The target was an aspartyl protease from unclassified Okeania, and the sequence used may be one domain of it.

Target sequence: MQLVNKNSMGKITTSLVITNRIDQANASQGLISAEEVRSIALKDVLVDTGATTLCLPPEAIAQLGLEILKEVDVITATGLSKARIFQDAKISLLGREGTFECLELPGGRDALLGVLPLEALGIELDLQNQQLKVLPTSSNQTYLTIL

Starting minibinder sequence: SRRRRRRRRRRLERLRERLEREREELVEEVQEEAEELGAPPSIFAVDSPDPDDEDAIEEYRERFREAIEAMKERLEEYREEERERQQ

Predicted complex (target, then binder):
């Protein structure tokens, strides 16, 4: 059972290492040094099944040097607004890795880890115990979404 | 023909106006309930439609409604959790 931080208000948080996947590819091909690969470690990333995607504050996106993919409409408790989607955020969580798009949050907010990355990594949310569970590797090691 | 293009343009303008009104009503509904419950933020992203493509606007309306329904389901789940926390 992987340990995650629990908040008194029923929140589930986790630590997350995020890396610019394009930098990794460039480094592996010798185009940049390993030290030039941009990566950050975030604490207290909120695991939020009310969000679809990985969501990062602008400061994190800027440190990672992620490139914009598109602009989207965003629906939140404060209403409808526009936001940018960035690409090539590689995350590592509970021994699993994947690369995802991420939604830019307004400044000053904590990062959010939404449903799609959790499903893709084979990580389940255990709300009764307010923790994350890694799905057994002995059955479905690849998490597939039916389209 | 010019007549057909003008008719299409007017239909497109009406569709955009209806979309804007519908979005505001749906968001307001969810916003009021979320604020009342003190629920944690929910974030749903929907691709913006090409404003000149009627099919894209209709697809957007469908996806927007689906997002609103998902937010309502989240609020109902939160309400049940609050009820259980009471005892």
């Amino acid at each position: 059972m992987q340990l995650v931080n629990k908040n008194s208000m029923g929140k589930i948080t986790t630590s997350l290492v995020i890396t610019n996947r394009i930098d990794q590819a460039n480094a592996s091909q010798g185009l940049i040094s390993a030290e030039e690969v941009r990566s950050i470690a975030l604490k207290d990333v909120l695991v939020d099944t009310g969000a679809t995607t990985l969501c990062l504050p602008p400061e994190a996106i800027a440190q990672l040097g992620l490139e914009i993919l598109k602009e989207v409409d965003v629906i939140t408790a404060t209403g409808l607004s526009k936001a940018r989607i960035f690409q090539d955020a590689k995350i590592s969580l509970l021994g699993r890795e994947g690369t995802f798009e991420c939604l830019e949050l307004p400044g000053g907010r904590d990062a959010l880890l939404g449903v799609l990355p959790l499903e893709a990594l084979g990580i389940e949310l255990d709300l009764q115990n307010q923790q994350l569970k890694v799905l057994p590797t002995s059955s479905n090691q690849t998490y597939l979404t039916i389209l | 023909s010019r007549r057909r293009r003008r008719r299409r343009r007017r239909r497109l303008e009406r569709l955009r106006e209806r979309l804007e009104r519908e979005r505001e009503e749906l968001v307001e509904e969810v916003q009021e309930e979320a604020e009342e419950l003190g629920a944690p933020p929910s974030i749903f992203a929907v691709d913006s439609p090409d404003p000149d493509d009627e099919d894209a606007i209709e697809e957007y309306r469908e996806r927007f409604r689906e997002a609103i329904e998902a937010m309502k389901e989240r609020l109902e789940e939160y309400r049940e959790e609050e009820r259980e926390r009471q005892q």

All structures and outcomes described here were computed predictions, and none was measured experimentally.

The S48Y mutation was predicted to be damaging. In the starting binder, loop residue Ser48 formed hydrogen bonds with target Asp73 and Lys82, whereas the mutant could not be placed reliably on the target. The large, rigid tyrosine ring may have fitted poorly where the small serine had been.

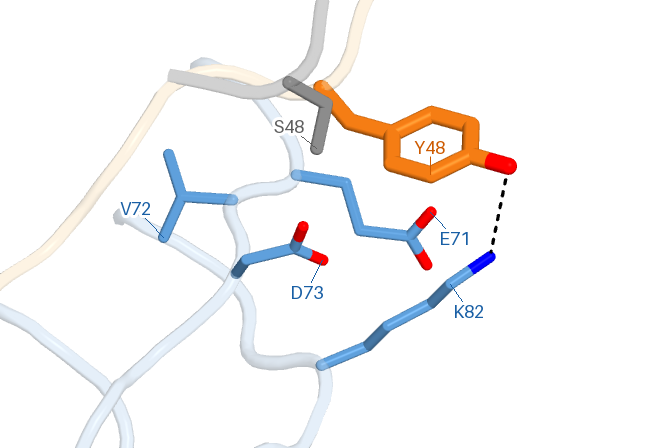
S48Y near target Glu71, Val72, Asp73 and Lys82, with the old side chain in gray, the new one in orange and target residues in blue. These views use one predicted model apiece and draw its polar contacts as dashes; a bond that most other predictions lack is treated as absent in the text.

V46Y, in the binder's strand, was also predicted to be damaging. The backbone of Val46 was hydrogen-bonded to that of target Asp73, and the mutant gave no dependable binding mode. Tyrosine can form the same backbone bond, so the compact, branched valine side chain may have helped to seat the strand.

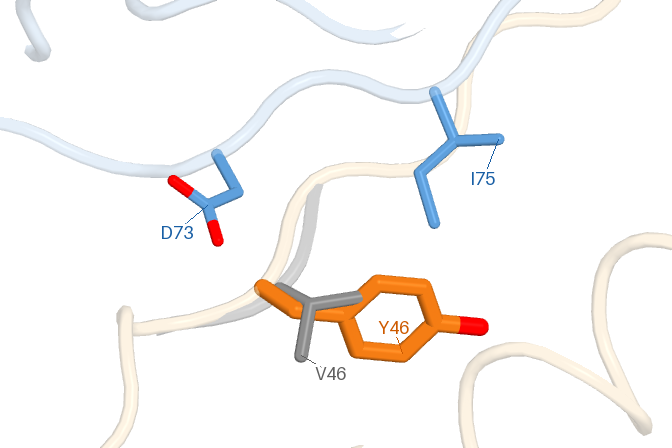
V46Y beside target Asp73 and Ile75.

In the second helix, M71F was predicted to be advantageous. Like the methionine, Phe71 packed against target Ile75 and Thr76. Elsewhere, binder Val27 and Phe64 gained contact with target Leu80 and binder Ala34 with target Ala77, although binder Ser48 lost its hydrogen bond to target Lys82. A broad, nonpolar ring may have settled the helices more snugly over this surface. The mutant became the parent.

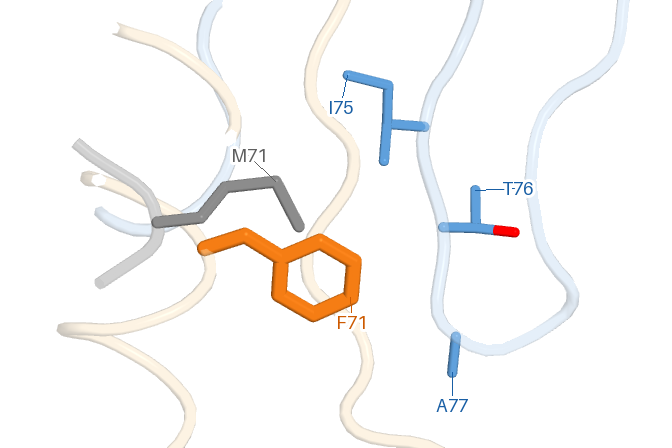
M71F with target Ile75, Thr76 and Ala77.

Combining I43L, D47I and F71H was predicted to be severely damaging. In the parent, loop residue Ile43 lay against target Thr76, Leu105 and Leu112, loop residue Asp47 formed a salt bridge with target Lys70, and Phe71 covered target Ile75 and Thr76. No reliable complex was obtained. Altered branching, a lost charge and a more polar ring were all possible causes, which this mutant could not separate.

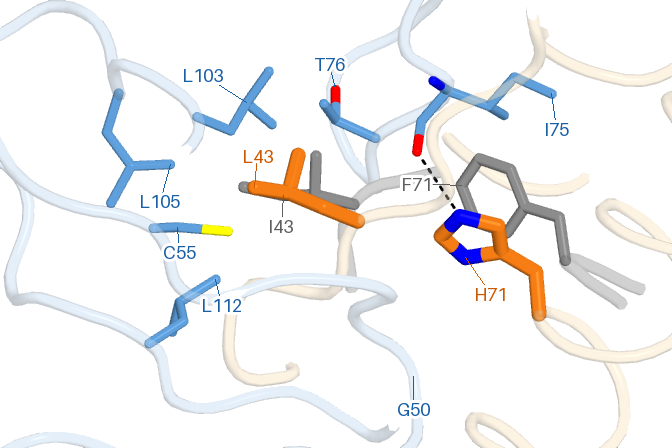
I43L and F71H among target residues including Ile75, Thr76, Leu105 and Leu112.

The mutant carrying R23K, F44G and S48K was predicted to be highly damaging as well, and its placement was uncertain. Arg23, in the first helix, had paired with target Asp73 and packed on target Leu80. Phe44 had rested on target Gly50 and bonded to target Ile75 through the backbone, while Ser48 had hydrogen-bonded to target Asp73. Glycine could have loosened the strand, and Lys48 could have been repelled by target Lys82, but neither effect was isolated.

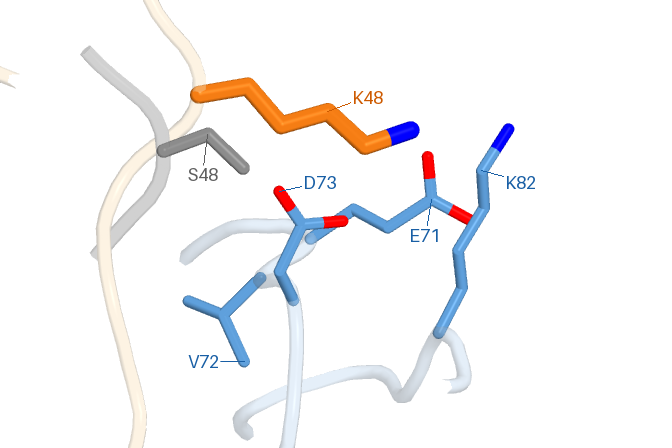
S48K next to target Glu71, Val72, Asp73 and Lys82.

Y60K alone was predicted to be severely damaging. From the second helix, Tyr60 had both packed against target Asp73 and hydrogen-bonded to it. Although lysine could in principle pair with that carboxylate, no credible binding mode emerged, suggesting that a flexible cation could not replace the ring and its well-positioned hydroxyl.

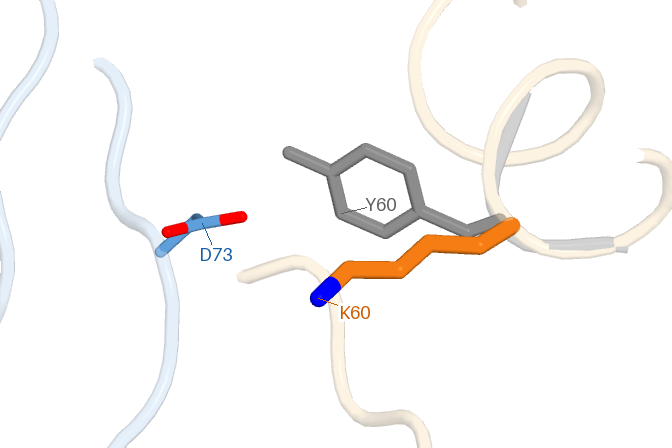
Y60K and target Asp73.

Together, I43Y, V46N and A67Q were predicted to be strongly damaging. The parent's Ile43 contacted target Thr76, Leu105 and Leu112, Val46 paired with the backbone of target Asp73, and Ala67 in the second helix only grazed target Ile75. The mutant could not be positioned with confidence. Each mutation put a larger or more polar group in place of an aliphatic one, and any of them could have disturbed the packing.

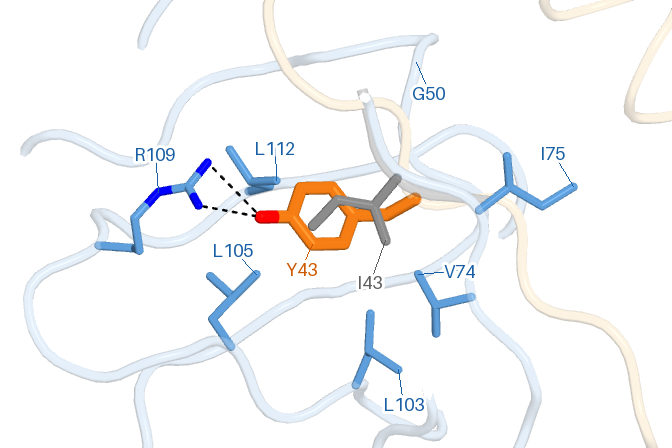
I43Y surrounded by target residues including Val74, Leu103, Leu105 and Leu112.

R85S, near the end of the second helix, was predicted to be tolerated, with essentially no change. Arg85 had only brushed target Lys6 and Asn7, and the serine made similarly slight contact with target Met9. The position appeared peripheral, and the parent was retained.

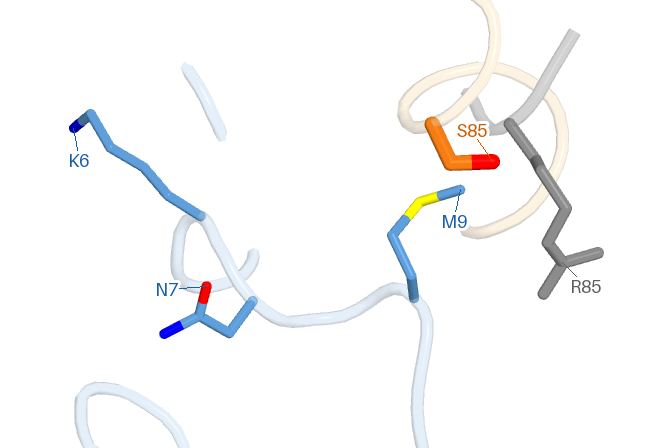
R85S near target Lys6, Asn7 and Met9.

At binder position 23, R23I was predicted to be highly damaging. The arginine's salt bridge to target Asp73 and packing on target Leu80 gave way to isoleucine contacts with target Ile75 and Gly79. Binder Arg16 took over the salt bridge but came close to the like-charged target Lys82, and binder Glu20 met target Leu80. Binder Val27 lost target Leu80, and binder Gln31 lost its packing and hydrogen bond to target Thr78. Arg23 therefore seemed to hold the first helix in register.

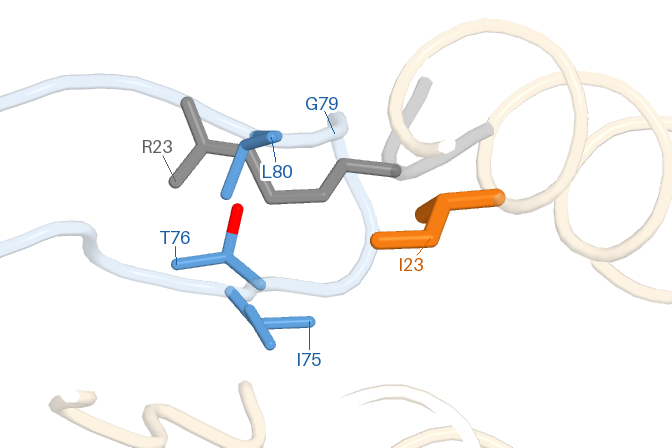
R23I with target Ile75, Thr76, Gly79 and Leu80, the old binder laid onto the new pose.

The strand mutation F44N was predicted to be damaging. Asn44 kept the backbone hydrogen bond to target Ile75 but lost the ring's packing on target Gly50. Binder Ser42 gained a hydrogen bond to the backbone of that glycine, while binder Ile43 lost contact with target Thr76. Glycine leaves its backbone exposed, and a flat ring probably covered it better than a small amide could.

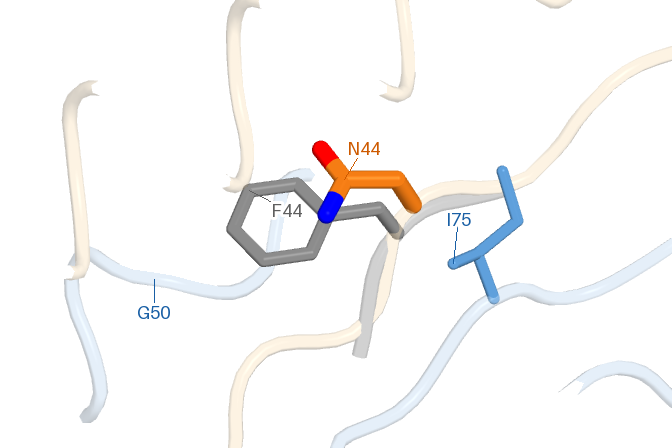
F44N with target Gly50 and Ile75.

A34F, S42A and Y60P in combination were predicted to be severely damaging, and no trustworthy complex was obtained. In the parent, Ala34 of the first helix lay against target Ala77, loop residue Ser42 against target Gly50, and Tyr60 was hydrogen-bonded to target Asp73. Proline removed that hydroxyl and may have distorted the second helix, although crowding by Phe34 or loss of the serine could also have contributed.

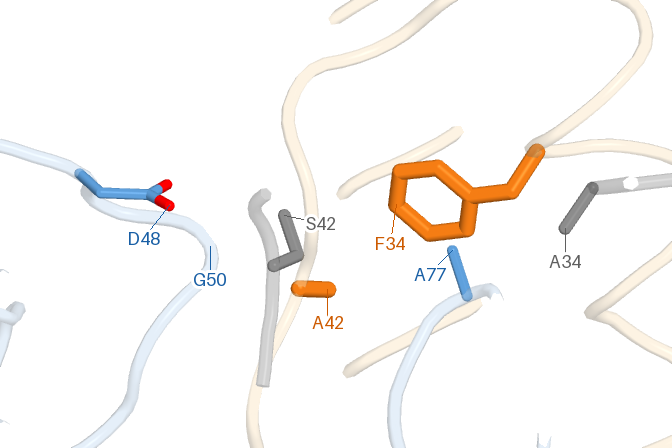
S42A and A34F with target Asp48, Gly50 and Ala77.

F44Y was predicted to be advantageous and was carried into the parent. Tyr44 preserved both the packing on target Gly50 and the backbone hydrogen bond to target Ile75. The aromatic ring was thus retained, but the unchanged contacts did not explain the benefit of the added hydroxyl.

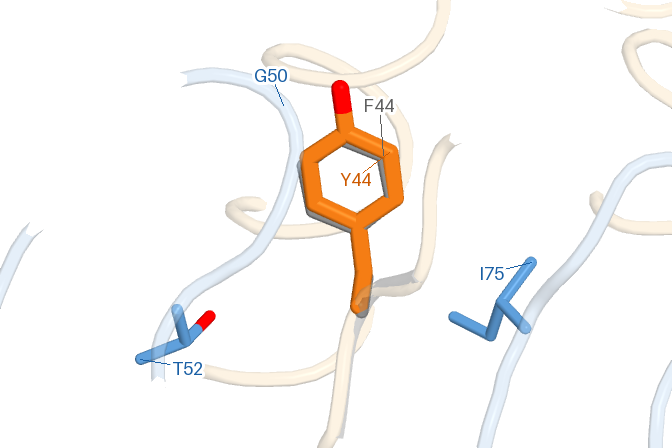
F44Y beside target Gly50, Thr52 and Ile75.

At the same position, Y44L was predicted to be strongly damaging. Leucine maintained the backbone bond to target Ile75 but no longer packed on target Gly50. Packing was also lost between binder Pro41 and target Leu46, binder Tyr60 and target Asp73, and binder Phe71 and target Ile75. Taken with the asparagine mutant, this suggested that the site needed an aromatic ring and that hydrophobicity alone was insufficient.

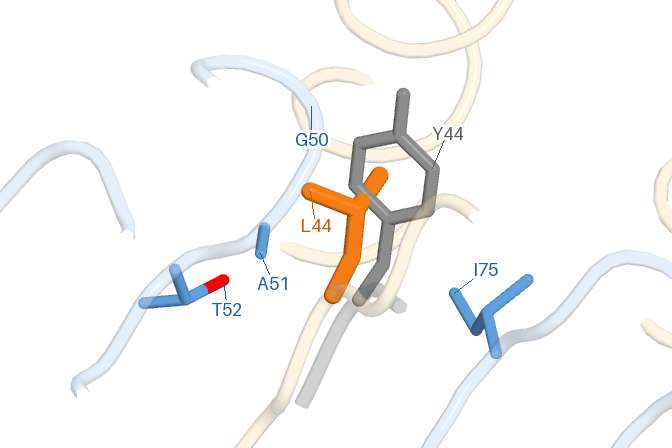
Y44L near target Gly50, Ala51, Thr52 and Ile75.

In the first helix, V27R was predicted to be highly damaging. Val27 had packed on target Gly79, whereas the arginine found no stable partner and the binder shifted. Binder Ile43 gained a backbone hydrogen bond to target Thr52, but binder Gln31 lost its contacts with target Thr78 and Gly79, and binder Ala34 left target Ala77. A long, charged side chain probably could not be accommodated where the helix approached this target loop.

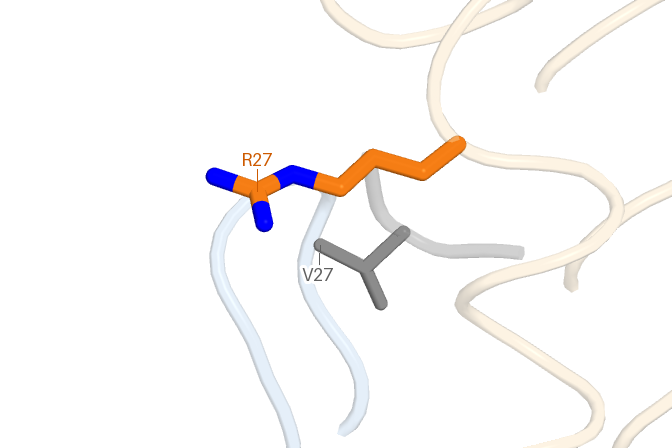
V27R, with the old binder laid onto the new pose and no target residue close enough to be drawn.

Pairing F64I with F71A was predicted to be severely damaging. These second-helix phenylalanines had together covered target Ile75, with Phe64 also reaching target Leu80 and Phe71 reaching target Thr76 and Ala77. With both reduced in size, the binder had no reliable placement. Loss of nonpolar bulk was a plausible cause, though the share of each mutation was unknown.

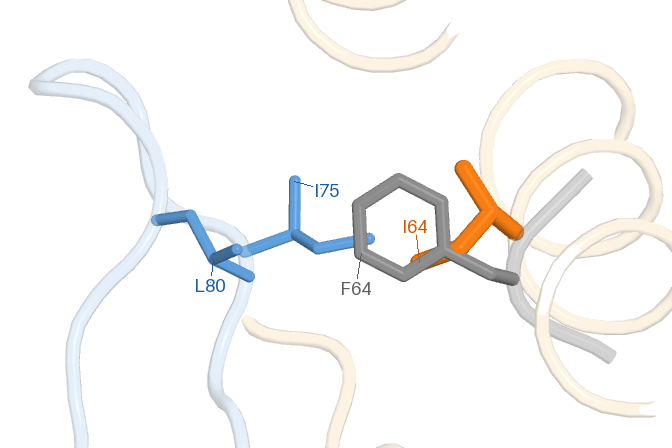
F64I with target Ile75 and Leu80.

The loop mutations P41H and S48L were jointly predicted to be advantageous. His41 kept the proline's packing on target Leu46 and added a hydrogen bond, involving the backbone, with target Arg109. Ser48 had by now only skimmed target Glu71, Val72, Asp73 and Lys82, whereas leucine packed against all of them, perhaps fitting their nonpolar portions better than tyrosine had. Binder Ile43 gained packing on target Ala51 and Leu103 and a backbone bond to target Thr52, but left target Leu112, and binder Tyr60 stopped packing on target Asp73. Neither mutation could be credited alone, and both entered the parent.

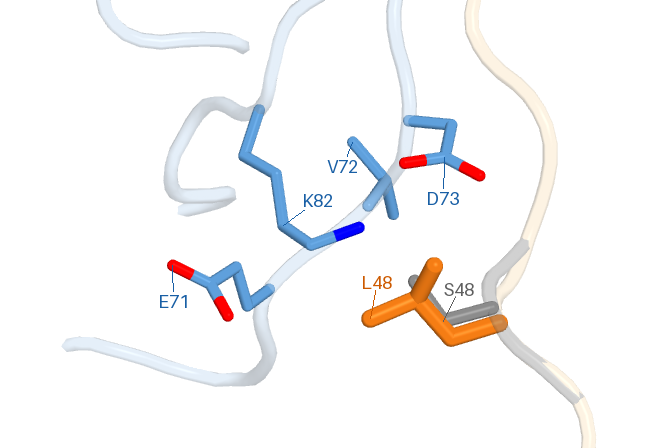
S48L alongside target Glu71, Val72, Asp73 and Lys82.

P40E, I43A and F64L together were predicted to be strongly damaging. Loop position 40 remained in marginal contact with target Ala77 and Arg109. Ala43 kept the backbone bond to target Gly50 but lost the one to target Thr52, along with the isoleucine's packing on target Ala51, Val74, Thr76 and Leu103. Leu64 retained target Leu80 but not Ile75, which binder Val30 now touched, and binder Val27 lost target Gly79. The smaller side chains at 43 and 64 may have left the interface underfilled, but their effects were not separated.

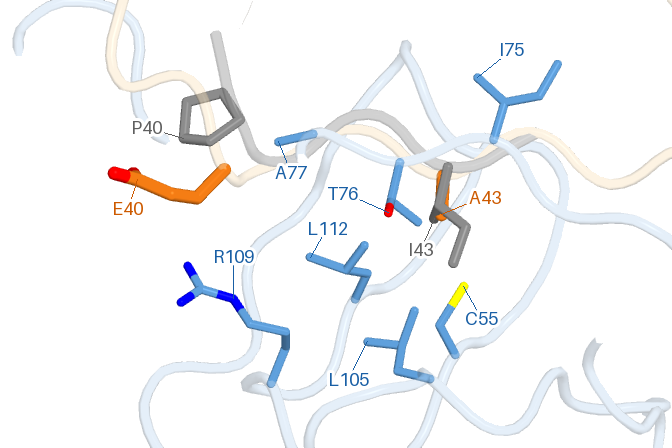
I43A and P40E with target residues including Cys55, Thr76, Ala77 and Arg109.

On its own, S42A was predicted to be highly damaging. Ser42 had made only faint contact with target Asp48, Gly50, Ile75, Thr76 and Ala77, and alanine kept all of these except Asp48. Neighboring binder Ile43, however, lost its packing on target Val74 and Leu103. The direct contacts did not account for so large an effect, although the hydroxyl may have helped to shape the loop.

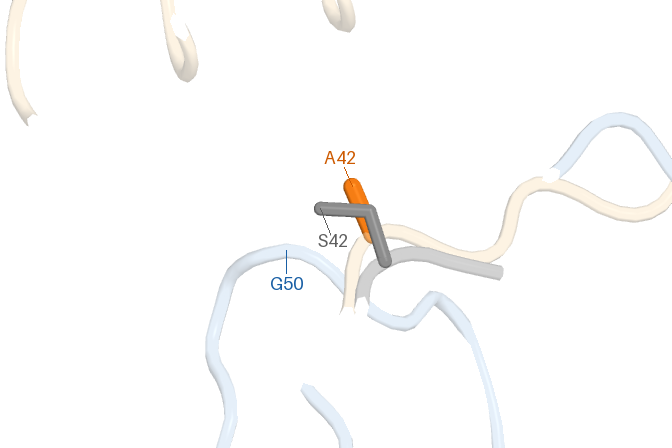
S42A next to target Gly50.

The combination of I43V, A45P and R74F was predicted to be advantageous and was kept. Val43 retained the backbone bonds to target Gly50 and Thr52 and the packing on target Ala51 and Leu103, while exchanging target Val74 and Thr76 for Cys55. In the strand, Pro45 packed on target Thr52 and Leu103, where alanine had made only light contacts. In the second helix, Phe74 gave up the arginine's salt bridge to target Asp48 and lay against target Thr49 and Gly50. Binder Tyr44 also gained a hydrogen bond to the backbone of target Gly50. Closer nonpolar packing may have outweighed the lost salt bridge, but no mutation was tested separately.

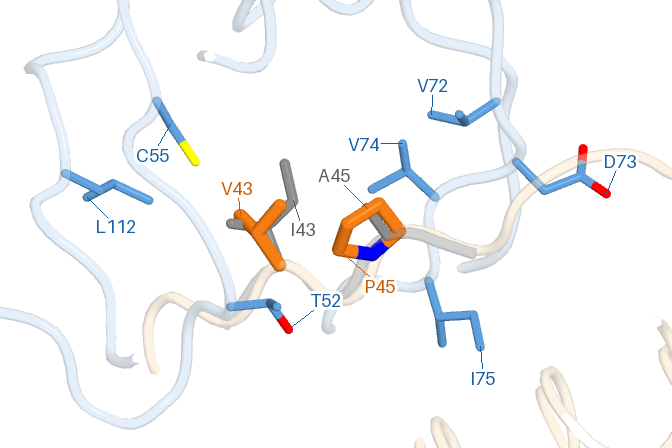
I43V and A45P among target residues including Thr52, Cys55, Val74 and Ile75.

This mutant was the best design overall, carrying P41H, I43V, F44Y, A45P, S48L, M71F and R74F. It was predicted to be far better than the starting binder, with a confidently modelled interface.

Final sequence: SRRRRRRRRRRLERLRERLEREREELVEEVQEEAEELGAPHSVYPVDLPDPDDEDAIEEYRERFREAIEAFKEFLEEYREEERERQQ

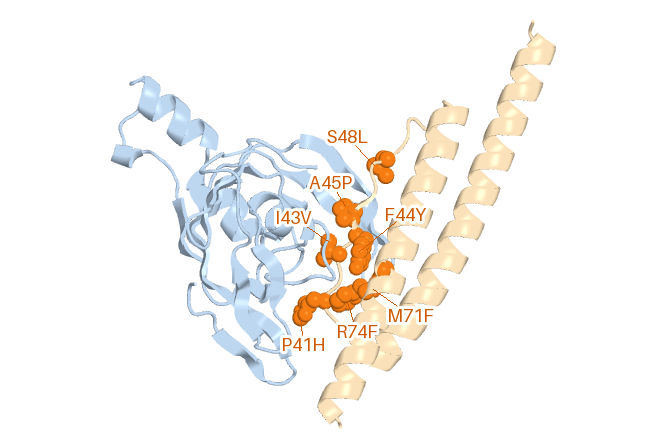
The final complex, with the target in pale blue, the binder in pale orange and side chains that differ from the start as orange spheres.

For this target, the predictions favored a short binder strand paired with the backbone of target Asp73 and Ile75, preceded by a loop bonded to target Gly50 and Thr52. Within this binder segment, they favored serine at 42, a branched aliphatic residue at 43 facing target Leu103, an aromatic ring at 44, preferably tyrosine, over target Gly50, and valine at 46. From the helices, they favored Arg23 and Tyr60 as partners for target Asp73, compact Val27 against target Gly79, and phenylalanines at 64 and 71 over target Ile75. Binder His41, Pro45, Leu48 and Phe74 were supported only in combinations, and the salt bridge from binder Asp47 to target Lys70 persisted without being tested alone.

The predictions disfavored tyrosine at binder positions 46 and 48, nonaromatic residues at 44, arginine at 27, and replacement of Arg23 by isoleucine or Tyr60 by lysine. Light contact did not reliably mark a position as free to vary, since R85S was predicted to be tolerated while S42A was predicted to be highly damaging.